Scientist: The target is adenylyl-sulfate kinase from an unclassified Nitrospirota bacterium, possibly just one domain of it: MSATSFCIWFTGLPASGKSTLAGAVAEEMRRRGLDPVVLESDAMRRLLTPEPDYSEKERDWFYGAVVELARMFVEKGVPVLIDATGNRRAYRARGRRVLPLFAEVFVDTPLDVCMDRDPKGIYTKGRAGESRTVPGLGASYEAPESPEVFCRGNEPAETGASKVLAFMEERGWIERANG

The starting design is a 73-residue minibinder: DAREEVEEAAAKFLEEVKEFAKIVRKIEKAADDDDDDDEDFEEYIASLARQRKKAEYAFDEFIRARREYRRRR

Backbone model:
């Protein structure tokens, strides 16, 4: 019988740097001998909704499934990192309600910076009016009101990762590295 | 070896999750189609319940294999 583990949801606009931050946190956790599961939204969509329409109904189902998968892992003592915009507060609030040890990390990158980065061309399509589903353009993005960890979009990923790990240490979720 | 067992168990779990998602899609299509037989809809629901159990079993096997691999490292 394993003690319940924790879940951290990394949110922010597309191209905010949230995936880079989540990866840096996972890498440091692995260096410390932990083995988190990363539930990344693009991979999860290929599994659960391979032909997505991005409707609110589909997003509600999709994020509910992601939260349920996270619950399964944490109940077995496996830490979970969710790497997903989850554009409505309600989607992330479901995680907070369902998961006993939950935290939200907000990567606050201004929309104009995200649009300049645009590594997948998502915003280019949204500006051309081709997609109403892009958070920040056609679809809303509801920033967290009280995230447990706040990261600026122009911070180095290692700085953000140090903040997230310090938070986990302060909550007693992981052991301090150099106590 | 233990690493291969973890990889095989993970693949099996993901396969069962994928099959679950396919059944959900069939249920949604059946709910939108007025021509569907009620018996067909009931069979989709029963199939979903069976597939959930398969995915849960595969998940437990994956967790067990993963724990064994980590214990031996």

How does it sit?

Colleague: All the structures and binding outcomes here come from computation, not measurement. The binder's first helix lays F13 against target M72, L14 and V17 against L47, A21 against L48, and V24 against W61. On its second helix, F59, F62 and I63 gather around target F73, with F59 also reaching M72 and K76. Binder D60 forms a salt bridge with target K76, as R66 and R70 do with target D35. These arginines and R67 also hydrogen-bond to the target's backbone.

Scientist: What does the first step, A21->F, do?

Colleague: The modelled interaction gets weaker. The phenylalanine keeps alanine's contact with target L48 and adds W61 and A65, but binder V17 loses L47. The bulky ring may push that stretch of helix out of place.

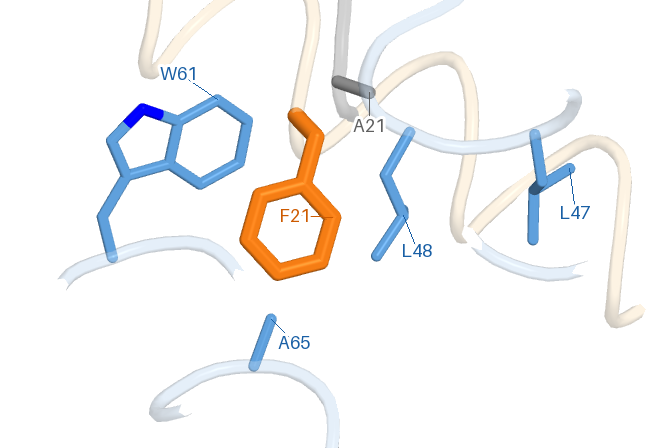
A21->F beside target L47, L48, W61 and A65, with the old side chain gray, the new one orange and the target's residues blue. Here and below, any dashes link polar atoms that lie close in one sampled model; the description keeps to bonds found in a majority of the models.

Scientist: Back on the starting design, what about F59->M + R70->F?

Colleague: That pair is computed to be unfavorable. Methionine reaches the same target residues, M72, F73 and K76. Phenylalanine at 70 only rests against target G33, giving up arginine's backbone hydrogen bond there and its salt bridge with D35. Those losses could matter, but this step cannot separate the swaps.

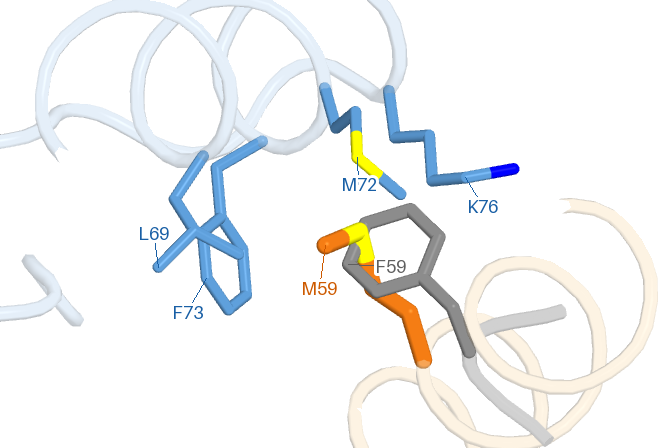
F59->M with target L69, M72, F73 and K76.

Scientist: And D32->T + F59->M?

Colleague: It is expected to reduce affinity. Binder D32 has no steady target contact, and threonine only grazes K57. M59 again keeps its partners, while binder F13 shifts from M72 to F73, A21 loses L48, and R70 loses its hydrogen bond to G33. Either swap could be responsible.

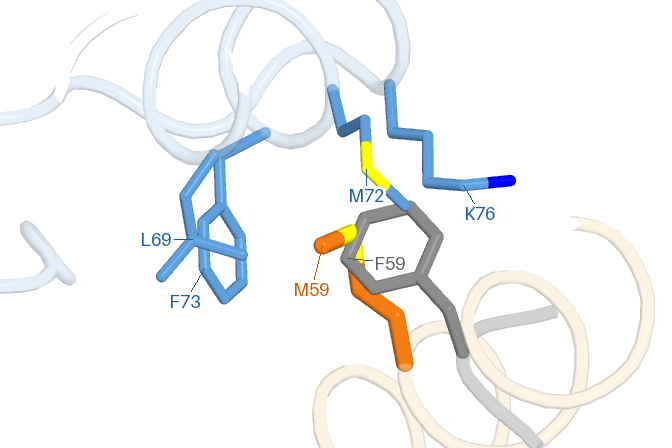
F59->M near target M72, F73 and K76.

Scientist: What happens with F13->L, on the first helix?

Colleague: The modelled interaction gets much weaker. Phenylalanine lies against target M72, whereas the leucine variant cannot be placed reliably on the target. Leucine is hydrophobic too, so the ring's size and flat shape probably matter.

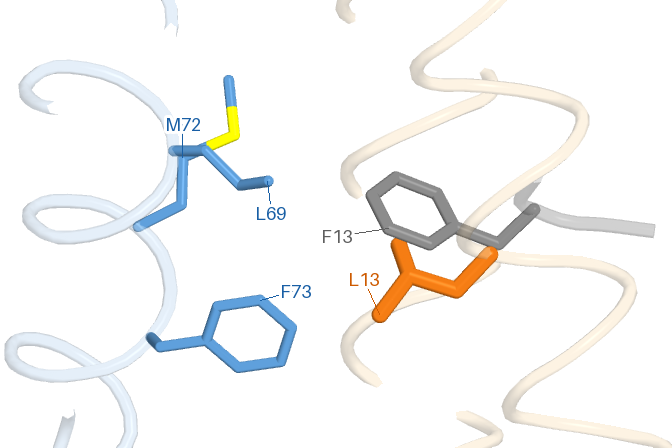
F13->L beside target L69, M72 and F73.

Scientist: How does R66->H fare?

Colleague: The swap is computed to be unfavorable. Histidine still touches target D35 and V78 and keeps the backbone hydrogen bond, but loses the salt bridge to D35. The bridges from binder R70 and D60 go as well. A short, mostly neutral side chain seems a poor substitute beside this acidic loop residue.

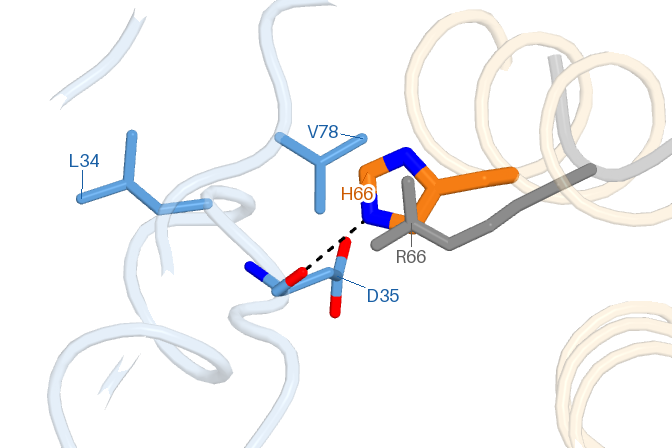
R66->H with target L34, D35 and V78.

Scientist: Next is F59->Y + D60->G.

Colleague: Expect a large drop in predicted affinity. No dependable binding arrangement emerges, so the new contacts are unknown. Tyrosine adds a hydroxyl where phenylalanine meets target M72 and F73. Glycine removes the charge that pairs with K76 and tends to destabilize helices. Either or both could contribute.

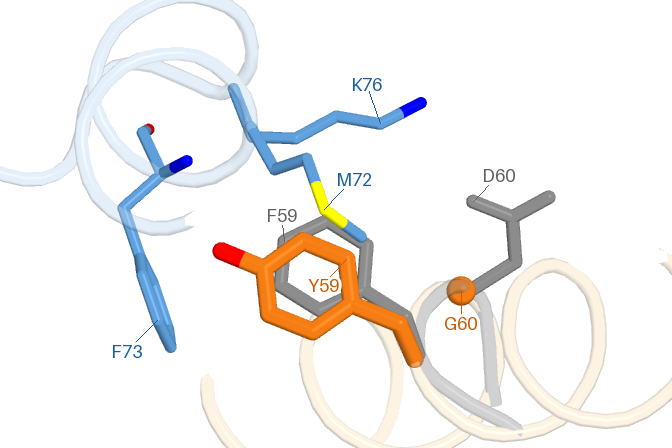
F59->Y + D60->G laid onto the earlier design's pose, with target M72, F73 and K76.

Scientist: What about L14->I?

Colleague: The modelled interaction weakens. Leucine sits against target L47, while isoleucine hardly reaches it. They are the same size, but isoleucine branches closer to the backbone, which may leave its bulk short of the target.

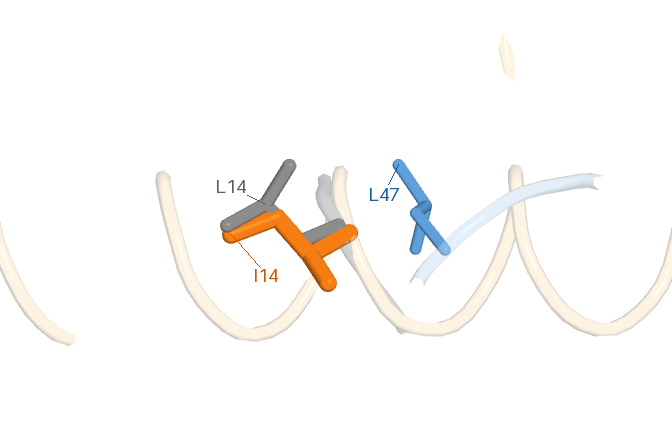
L14->I beside target L47.

Scientist: And F13->M + F62->I?

Colleague: Together they are computed to be highly unfavorable. The rings that meet target M72 and F73 are both gone, and the binder's placement becomes uncertain. That fits a need for broad hydrophobic faces here, though it says nothing about position 62 alone.

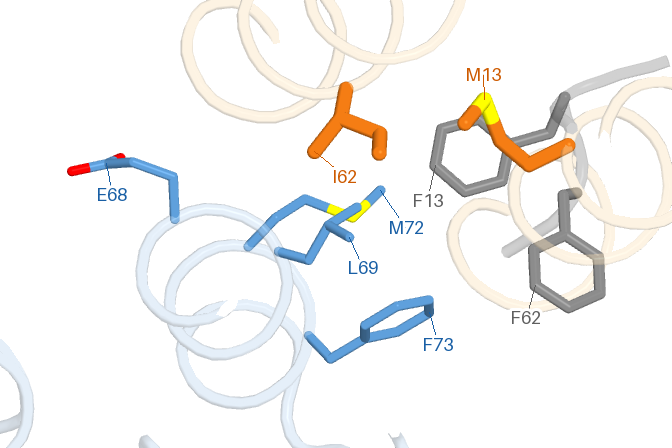
F13->M + F62->I with target E68, L69, M72 and F73.

Scientist: What does F59->L do?

Colleague: It is expected to reduce affinity sharply. Phenylalanine spans target M72, F73 and K76, and with leucine the prediction offers no trustworthy complex. The shorter, branched side chain may be unable to cover that patch.

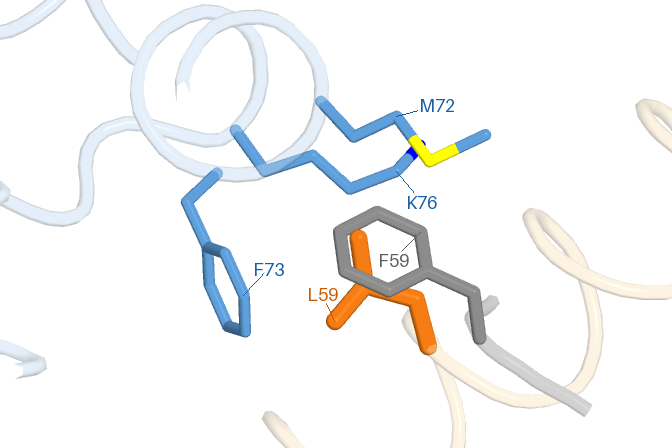
F59->L near target M72, F73 and K76.

Scientist: Over on the first helix, how about R25->L?

Colleague: The modelled interaction becomes far weaker. Arginine has no steady target contact in the starting design. Leucine gains one with T49, and binder E28 now touches W61. These contacts do not explain the decline.

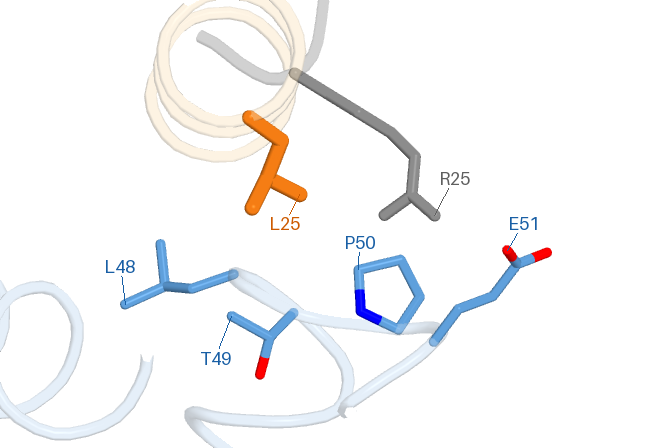
R25->L beside target L48, T49, P50 and E51.

Scientist: And F59->M by itself?

Colleague: Alone, it is computed to be unfavorable, though less so than leucine. Methionine keeps target M72, F73 and K76, but binder F13 again moves from M72 to F73. A new salt bridge from binder R52 to target E68 does not make up the difference. A flexible chain may reach across the patch without filling it as the ring does.

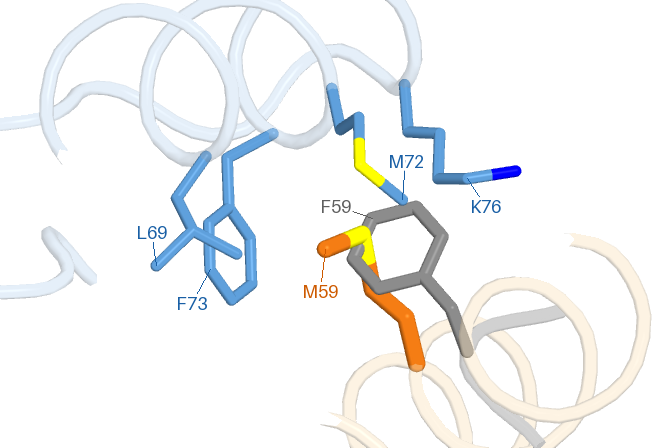
F59->M alone, with target L69, M72, F73 and K76.

Scientist: What about E28->F?

Colleague: This swap is expected to enhance affinity, and it becomes the running best. Glutamate has no steady partner, whereas phenylalanine lies against target K57 and W61. A ring plausibly suits both tryptophan's flat face and lysine's hydrocarbon stem. Binder R25 also gains a hydrogen bond to the backbone of target L48 and a contact with P50.

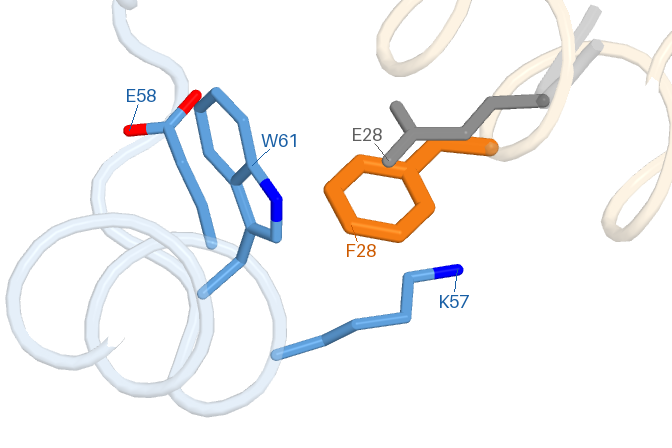
E28->F beside target K57, E58 and W61.

Scientist: With F28 in place, what does F13->H do?

Colleague: The modelled interaction is much weaker than for the running best. There, F13 touches target L69 and M72; with histidine, the binder has no convincing placement. Histidine is aromatic but smaller and polar. Taken with leucine, this suggests the site needs both breadth and hydrophobicity.

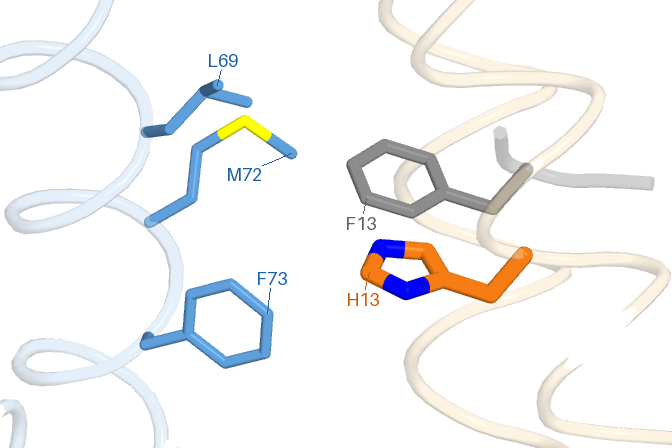
F13->H with target L69, M72 and F73.

Scientist: And K18->R + F20->Y on the running best?

Colleague: The modelled interaction gets stronger, so both swaps carry forward alongside F28. Arginine rests against target L47, as lysine does. F20 only brushes W61, and tyrosine has no steady contact. The contacts leave the gain unexplained, and neither swap can take the credit alone.

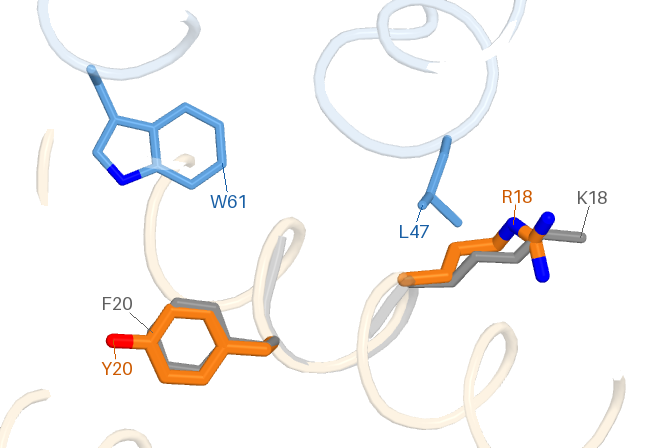
K18->R + F20->Y with target L47 and W61.

Scientist: From there, what about V24->D?

Colleague: It is computed to be strongly unfavorable. Aspartate replaces valine's nonpolar contact with target W61 with a hydrogen bond. Binder R25 leaves P50 for T49 and a salt bridge with E58, and R66 loses V78. The new polar bonds probably cannot repay the cost of putting a charge on a hydrophobic surface.

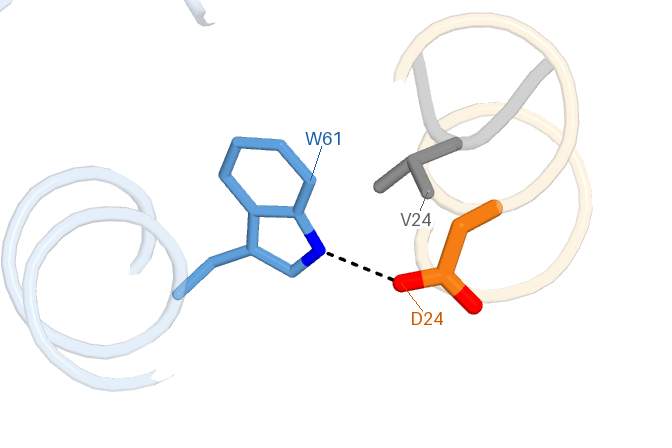
V24->D beside target W61.

Scientist: Which design is best overall?

Colleague: The one carrying E28->F + K18->R + F20->Y, whose modelled interaction is much stronger than the starting design's: DAREEVEEAAAKFLEEVREYAKIVRKIFKAADDDDDDDEDFEEYIASLARQRKKAEYAFDEFIRARREYRRRR

Its predicted interface is confident. It includes salt bridges from binder D32 to target K57 and from R52 to E68, although R52 also lies near the like-charged target R71.

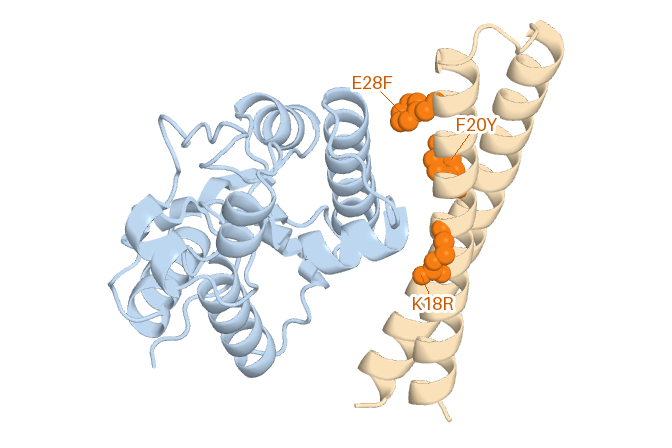
The whole final complex, with the target pale blue, the binder pale orange and side chains that differ from the start as orange spheres.

Scientist: So what does this target want from a binder?

Colleague: The predictions favor phenylalanines at binder 13 and 59 against the target's L69, M72 and F73 patch, with F62 and I63 alongside. Near target L47 and L48, they favor leucine at 14 and a small residue at 21. Target W61 suits nonpolar partners, valine at 24 and phenylalanine at 28. Arginine is preferred at 66, opposite target D35, and at 25. R18 and Y20 are supported only as a pair, and the salt bridges of D60 and R70 look worth keeping, though neither position is changed alone. Avoid smaller or more polar replacements for the rings at 13 and 59, bulk at 21, and a negative charge at 24.